Mutations in an antibody Fv against a DUF7553 family protein from Haloarculaceae

Target sequence, whose residues take no prefix: MASRLAIARDAVQTASERTDDPTVHEQCQSIVQALSGLAGEETLDDDVREGDRLEQLEHQLVKLGDQTDGVVQRQLSVARDNIDRFRQERAPDWESDSQ

Starting Fv, with heavy (H:) and light (L:) chains each numbered sequentially: VH: QVQLQQSGPGLVKPSGTLSLTCAVSGASITGGYEPSWVRQSPGRGLEWIGGIYAGGYAVYSPSLKSRVTMSVDQPKNQFSLHLTSVTAADTAVYYCAREEEAFDYWGQGTLVTVSS VL: DIQLTQSPSSLSVSVGDRVTITCRASQAIKKSLAWYQQKPGKAPKLLLYAASKLQSGVPSRFSGSGSGTDFTLTISSLQPEDFATYYCQHYSKYFFFGGGTKVEIK

Predicted complex (target, then binder):
């Protein structure tokens, strides 16, 4: 569980280090900070807020992916993949029955 | 200077497991680069197999996904390839490579022959 | 999956010739395309990335252009050490290689 968000954080950190676009760098650092907070939390009493926050981060990553190319874009794709898998593993039972 | 040194057996029996290791020197395997394996054969040319991060997250080629696993040994600065249920179609030269923008460093290559 | 079609599959040329190799993607890709040179018995060597950016240490007679689906590698004046096979490659979540173009002496 925590390893997926940690992998996503590390991928966004790599993207921030590899980009030469200051705006992309700044946005990546903000996402790294948000993922670091979520990866360190073990409580589940805010599952709805966690889901909303993760969905917001996924939207930010899609936008950044559209603005980037090459290794930066691929790292952002890795981050999205791990966030998506994390959310799927925590989905309600009715959602886990769909393909 | 970054160097990738491959090791592993060059002969594998059909239905067996192909296992190769790549040792990285001159850079940390945890330095944000994506270690990968690529193979080359006359029938399929160059074919990317997969890549792995230091945390153990891997992305595999869809065509090989069911038979491939990769692993990282951070203390030894090494990463490894395992391909199961091999056939003659898996005979190829196998390369490890490191991706920064594209594959900028390559191992020396290992010819692996699948033969009885 | 993205297929990369290189043309020609081979060509015979002389030292000093201008060489043009094309790579066509089956669907639009931005500029995430690389070119490699490979000599027999050796690993591929990266020449260009991001369609047109020259890798460090690669001679300036090599250049690349294109975006979307059509990409070109050009060698402005072929040298004896340039006889080799050239591969294009798209890199995204997955990596795809072209079939190669063999550049051989006439």
């Amino acid at each position: 569980m925590a390893s997926r968000l940690a992998i996503a954080r590390d991928a966004v950190q790599t993207a921030s280090e590899r980009t030469d676009d200051p705006t992309v760098h700044e946005q990546c650092q903000s996402i790294v900070q948000a993922l670091s907070g979520l990866a360190g939390e073990e409580t589940l009493d805010d599952d709805v807020r966690e889901g909303d926050r993760l969905e917001q981060l996924e939207h930010q990553l899609v936008k950044l992916g559209d603005q980037t190319d090459g290794v930066v874009q691929r790292q952002l794709s890795v981050a999205r993949d791990n966030i998506d898998r994390f959310r799927q593993e925590r989905a309600p039972d009715w959602e886990s029955d769909s393909q | 200077q970054v160097q990738l040194q491959q090791s592993g057996p060059g002969l594998v029996k059909p239905s067996g497991t192909l296992s190769l290791t790549c040792a990285v020197s001159g850079a940390s395997i945890t330095g944000g680069y994506e270690p990968s394996w690529v193979r080359q054969s006359p029938g399929r040319g160059l074919e990317w197999i997969g890549g792995i991060y230091a945390g153990g997250y891997a992305v595999y080629s869809p065509s090989l996904k069911s038979r491939v696993t990769m692993s990282v040994d951070q203390p030894k600065n090494q990463f490894s390839l395992h391909l199961t249920s091999v056939t003659a179609a898996d005979t190829a030269v196998y390369y490890c490579a490191r991706e920064e923008e594209a594959f900028d460093y390559w191992g020396q290559g290992t010819l692996v022959t699948v033969s009885s | 999956d993205i297929q990369l079609t290189q043309s020609p599959s081979s060509l015979s040329v002389s030292v000093g010739d201008r060489v043009t190799i094309t790579c066509r993607a089956s669907q639009a890709i931005k500029k995430s395309l690389a070119w490699y040179q490979q000599k027999p018995g050796k690993a591929p060597k990266l020449l260009l990335y991001a369609a047109s950016k020259l890798q460090s240490g690669v001679p300036s007679r090599f250049s690349g252009s294109g975006s979307g689906t059509d990409f070109t590698l050009t060698i402005s004046s072929l040298q004896p050490e340039d006889f080799a096979t050239y591969y294009c490659q798209h890199y995204s979540k997955y990596f795809f290689f072209g079939g190669g173009t063999k550049v051989e002496i006439k």

Every structure and every effect on binding described here comes from computation, not from experiment.

The first trial pairs H:G32M in CDR-H1 with L:Y91K in CDR-L3. The glycine grazes T14, R18 and Q75, and the tyrosine rests against G70. With this variant, binding is expected to fall sharply relative to the starting design, which remains the working design. No reliable pose emerges, so the cause is uncertain, though a lysine near R74 could be repelled.

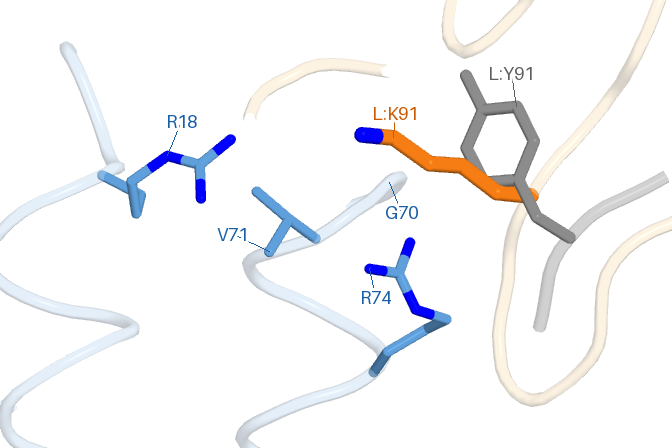
L:Y91K near R18, G70, V71 and R74, with the old side chain gray, the new one orange and target residues blue. Dashes in these pictures mark polar contacts in a single prediction; the text goes by what most predictions agree on, which may be fewer bonds.

Trial 2 combines H:E34G, L:S32G and L:Y91M. H:E34 forms a salt bridge with R74, L:S32 in CDR-L1 hydrogen-bonds to D69 and the G70 backbone, and L:Y91 lies against G70. One would expect this variant to bind more weakly than the working design. The methionine reaches G70 and R74, but the glycines give up the salt bridge and hydrogen bonds, which probably outweighs that gain.

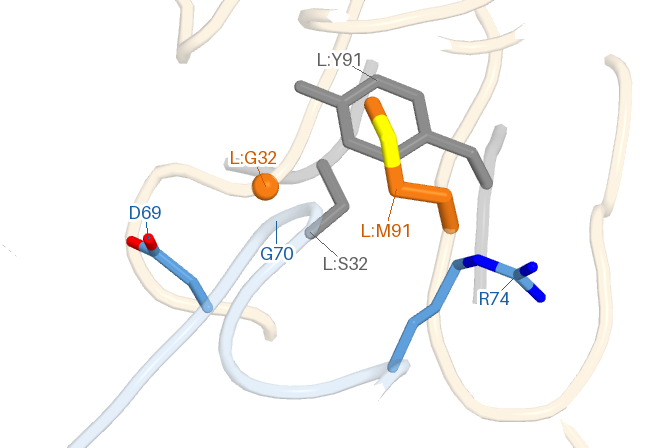
L:Y91M and L:S32G with D69, G70 and R74.

Trial 3 makes H:Y33L and H:Y57F. H:Y33 leans on R18, while H:Y57 in CDR-H2 covers I7, V78 and N82 and hydrogen-bonds to D81. Carrying both mutations, the binder is predicted to be severely impaired. Its placement is uncertain. Phenylalanine lacks the hydroxyl to bond with D81, a plausible cost that cannot be separated from the leucine's effect.

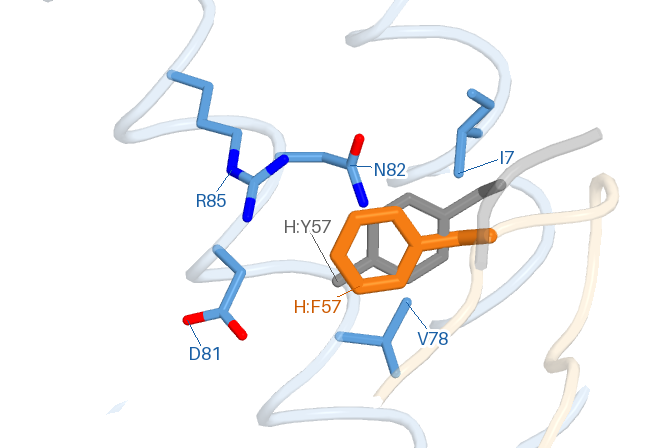
H:Y57F with I7, V78, D81, N82 and R85.

Trial 4 joins H:Y57N to H:E99Q in CDR-H3, replacing that same tyrosine and a glutamate salt-bridged to R74. Swapped into the working design, the pair weakens predicted binding. The asparagine hydrogen-bonds to N82 and the glutamine to R74. These bonds apparently do not make up for losses that include the ring's cover over I7 and V78.

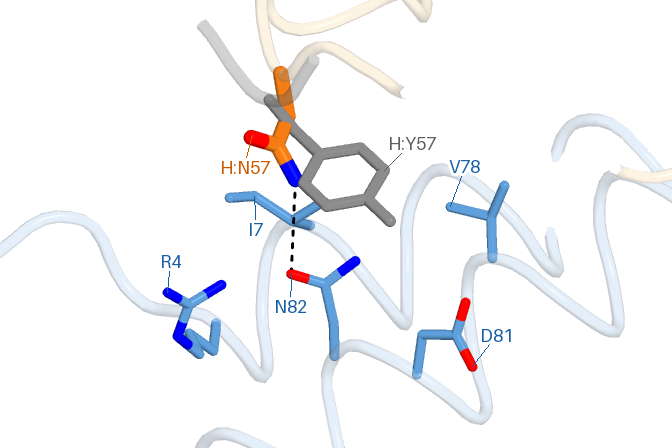
H:Y57N with R4, I7, V78, D81 and N82.

Trial 5 changes three neighbors of R74 through H:E99Q, L:S92T and L:F95Y. The original residues meet it by a salt bridge, a backbone hydrogen bond and ring packing, respectively. Binding is expected to decrease relative to the working design. The model cannot place this variant with confidence, leaving no contacts to explain the decline.

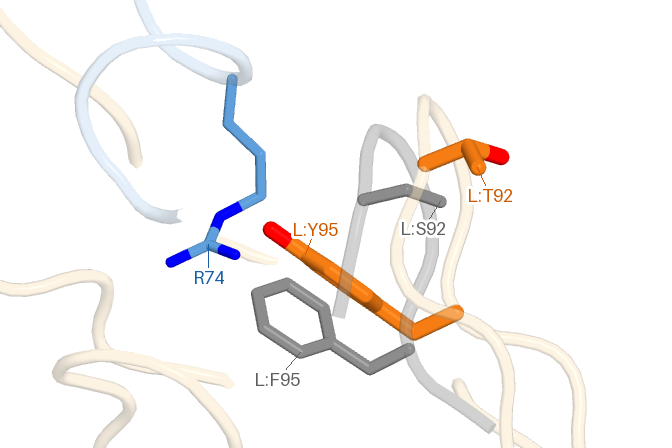
L:S92T and L:F95Y beside R74.

Trial 6 introduces H:Y33E, L:K30H and L:K31H. H:Y33 contacts R18. L:K30 hydrogen-bonds to the backbone of D66 and T68 and lies along D69, which the L:K31 backbone also bonds. One would expect a looser complex than the working design forms. The pose is unresolved, but shorter, mostly neutral histidines may suit this acidic stretch less well than lysines.

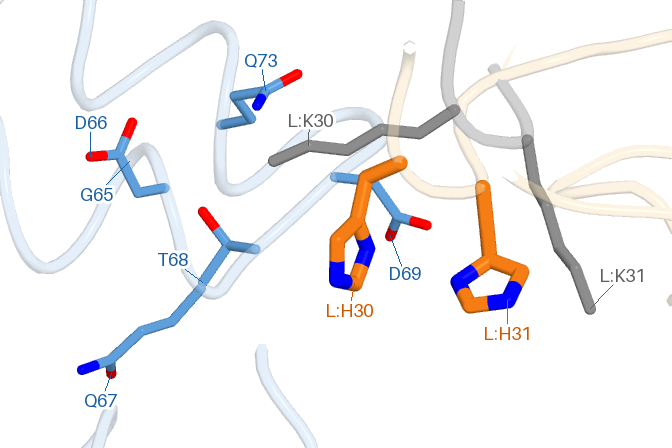
L:K30H and L:K31H along the target stretch from G65 to D69, with Q73.

Trial 7 brings together H:Y33W, H:E99L and L:F95I, altering the ring against R18 and both the salt bridge and the ring at R74. The binder is about unchanged in predicted binding, and the working design stays. The tryptophan makes no lasting contact, the isoleucine only brushes R74, and the leucine lies against that arginine. This suggests that the three original side chains are replaceable, including the charge at H:99.

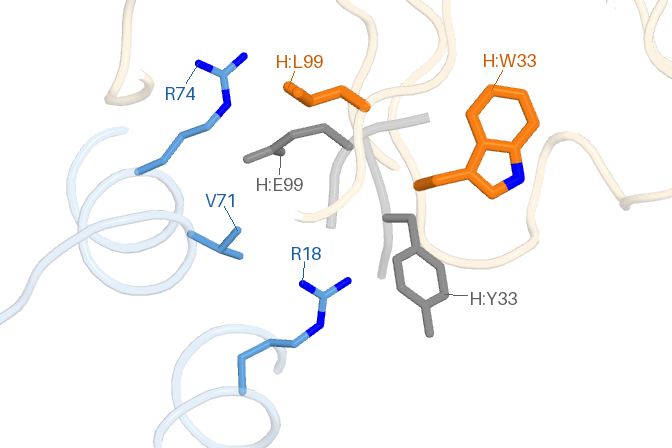
H:E99L and H:Y33W with R18, V71 and R74.

Trial 8 consists of H:E101Q, L:K31H and L:S32T. H:E101 lightly contacts V71, while both light-chain residues hydrogen-bond to D69 and the serine also to G70. Together the mutations greatly impair modelled binding. No dependable pose results. Threonine's extra methyl might crowd the target loop, or the lost heavy-chain charge might matter.

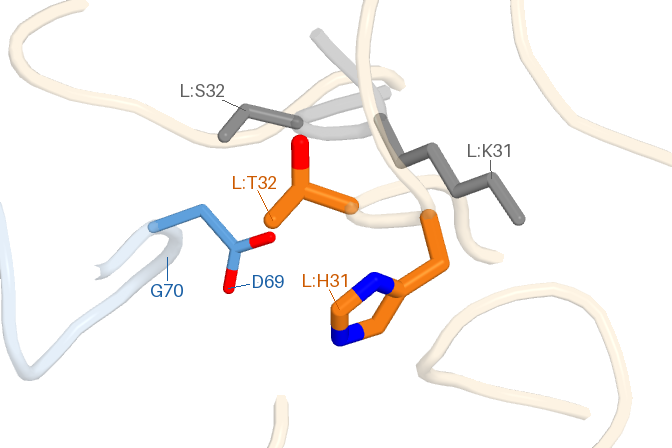
L:S32T and L:K31H with D69 and G70.

Trial 9 tests H:G32K, L:Y91I and L:F95L. The glycine sits loosely by T14, R18 and Q75, and the two rings meet G70 and R74, respectively. Binding is expected to drop below that of the working design. H:K32 makes a backbone hydrogen bond to R18, L:I91 touches G70 and V71, and L:L95 stays against R74. However, L:K31 and L:S32 lose their backbone bonds to D69, so a poorer hold on that loop may be responsible.

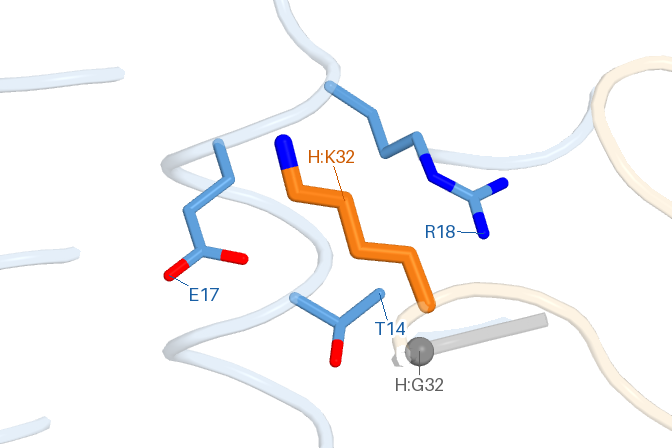
H:G32K with T14, E17 and R18.

Trial 10 pairs H:E100D with H:E101A. The first glutamate bonds to R18 through its backbone, and the second skims V71. One would expect this variant to bind far more weakly than the working design. It has no trustworthy pose. As in trial 8, the acid at H:101 is gone, hinting that it matters more than its light contact suggests.

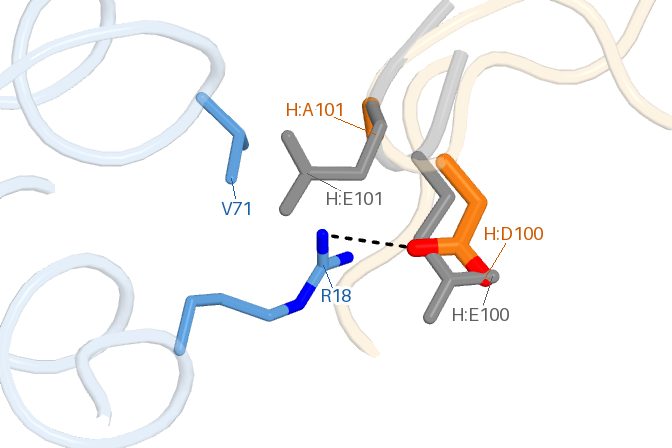
H:E100D and H:E101A with R18 and V71.

Trial 11 makes H:Y57R, L:S32N and L:Y91R. These replace the ring over I7 and V78, the serine bonded to D69 and G70, and the ring against G70. Carrying them, the binder is predicted to be much worse, and it cannot be positioned reliably. The new arginines could be repelled by R85 and R74, though the asparagine may also contribute.

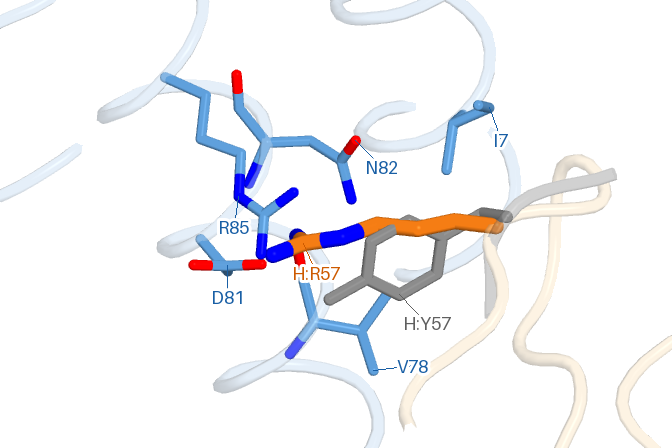
H:Y57R, with the variant laid onto the earlier pose, near I7, V78, D81, N82 and R85.

Trial 12 combines H:G55S, H:Y57I and L:Y91R, changing a CDR-H2 glycine that grazes I7 along with the same two tyrosines. In the working design, this set causes a large loss of predicted binding. Again no clear pose is found. Isoleucine is hydrophobic but offers neither a flat ring nor a bond to D81, and positive charge at L:91 remains a suspect.

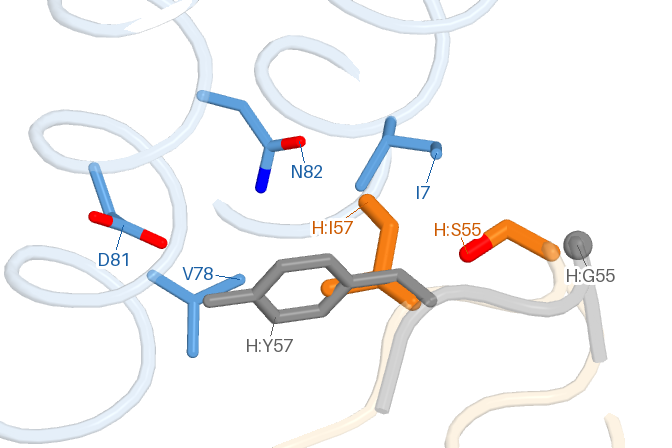
H:Y57I and H:G55S, with the variant laid onto the earlier pose, near I7, V78, D81 and N82.

Trial 13 couples H:G55R with L:K93Y. The glycine has only a faint contact with I7, and the CDR-L3 lysine only faint ones with R74, S77 and D81. Binding is expected to rise greatly, and this variant becomes the working design. H:R55 lies across A6, I7 and D10 and forms a salt bridge with D10, despite the like charge of nearby R9. L:Y93 covers S77 and V78 and hydrogen-bonds to D81. Both fill underused positions against target helices, a likely source of the gain, although their shares are unknown.

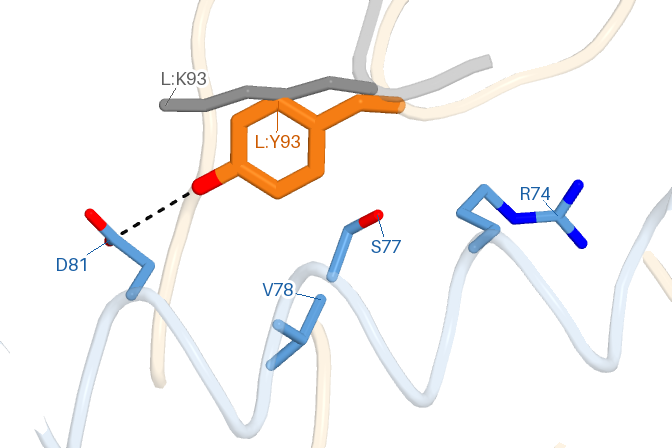
L:K93Y with R74, S77, V78 and D81.

Trial 14 introduces L:K30N and L:S92W. The lysine holds the backbone of D66 and T68 and flanks D69, while the serine now just brushes R74. One would expect much weaker binding than from the working design. The tryptophan reaches D66 and Q73, but the asparagine scarcely meets D66, and the pose shifts, taking H:R55 off A6 and I7. A lost lysine anchor, added bulk or both could drive that shift.

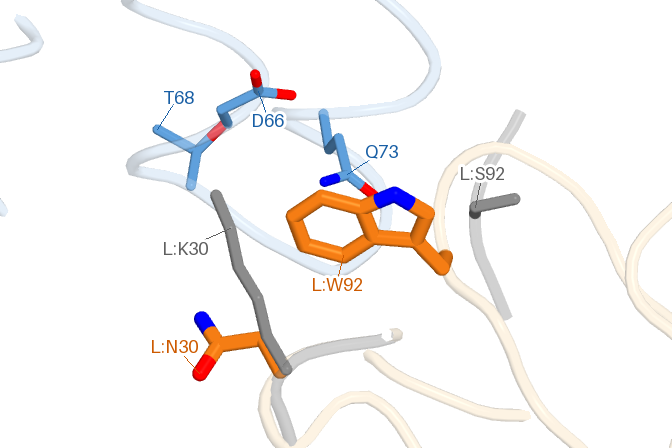
L:K30N and L:S92W with D66, T68 and Q73, the old binder laid onto the new pose.

Trial 15 makes H:R55P and H:E99N, replacing the arginine that spans A6, I7 and D10 and the glutamate that lies against R74 in a salt bridge. With these, the binder is improved in predicted binding and becomes the working design. The proline only skims A2 and I7, and the asparagine only skims R74, while H:Y53 gains a backbone hydrogen bond to Q75 and L:S92 regains one to R74. The loops may settle better, but the contacts do not readily explain a gain that costs both salt bridges.

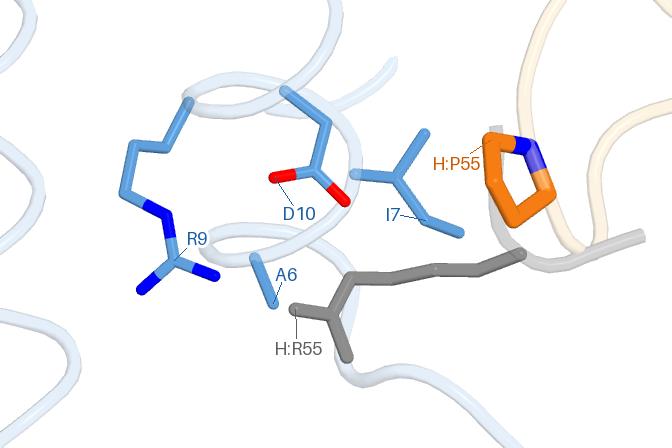
H:R55P with A6, I7, R9 and D10.

Trial 16 combines H:P55R, H:E100D and L:F95Q. The proline is marginally in touch with A2 and I7, the glutamate likewise with R18, V71 and R74, and the phenylalanine rests on R74. Swapped into the working design, the three boost modelled binding and are kept. H:R55 recovers its packing and its salt bridge with D10. H:D100 forms a salt bridge with R18 and a backbone hydrogen bond to R74, while L:Q95 makes little contact. The new charge pairs probably help. Since H:E100D also appears in trial 10, its effect may depend on its surroundings, including a retained H:E101.

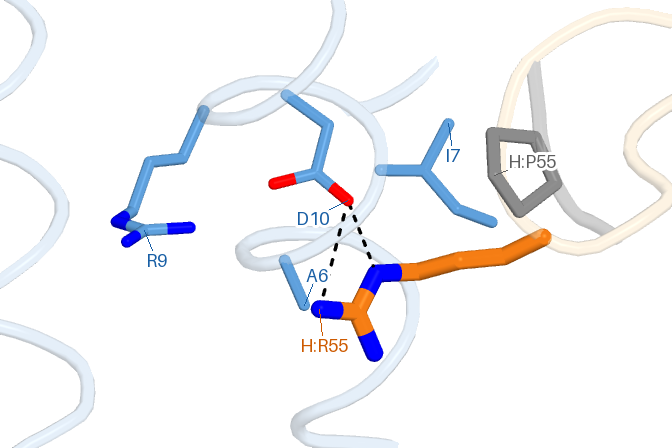
H:P55R with A6, I7, R9 and D10.

The best design carries H:G55R, H:E99N, H:E100D, L:K93Y and L:F95Q. It is predicted to bind far better than the start, with a confidently modelled interface.

Final sequence: VH: QVQLQQSGPGLVKPSGTLSLTCAVSGASITGGYEPSWVRQSPGRGLEWIGGIYARGYAVYSPSLKSRVTMSVDQPKNQFSLHLTSVTAADTAVYYCARNDEAFDYWGQGTLVTVSS VL: DIQLTQSPSSLSVSVGDRVTITCRASQAIKKSLAWYQQKPGKAPKLLLYAASKLQSGVPSRFSGSGSGTDFTLTISSLQPEDFATYYCQHYSYYQFFGGGTKVEIK

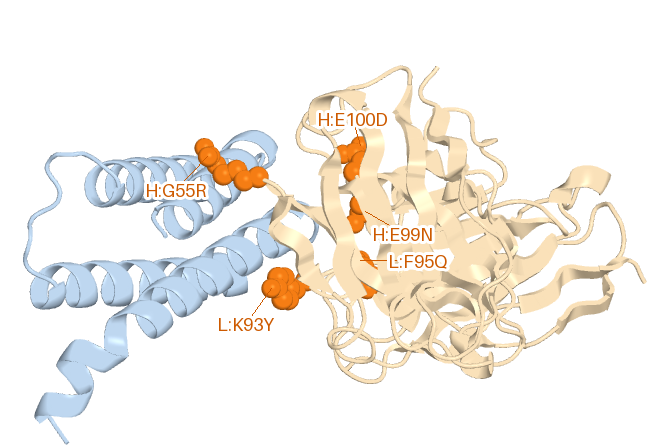
The final complex, with the target pale blue, the binder pale orange and side chains that differ from the start as orange spheres.

For this target, the predictions favor acids facing its arginines: H:E34 against R74, and H:D100 and H:E101 against R18. They favor tyrosines along the helix from R74 to N82, where H:Y53, H:Y57 and L:Y93 all cover V78 and the latter two hydrogen-bond to D81. Around the loop from T68 to G70, they favor a long lysine at L:30, backbone bonding from L:31, a small hydroxyl at L:32 and a ring at L:91. Arginine at H:55 suits D10 but appears optional, and H:99 and L:95 need neither their original acid nor their ring.

The predictions argue against replacing H:Y57, L:K30 or L:S32, removing the acid at H:101, putting positive charge at L:91, or enlarging H:32 or L:92. Every trial changes several residues at once, so these preferences rest on combinations and none isolates a single position.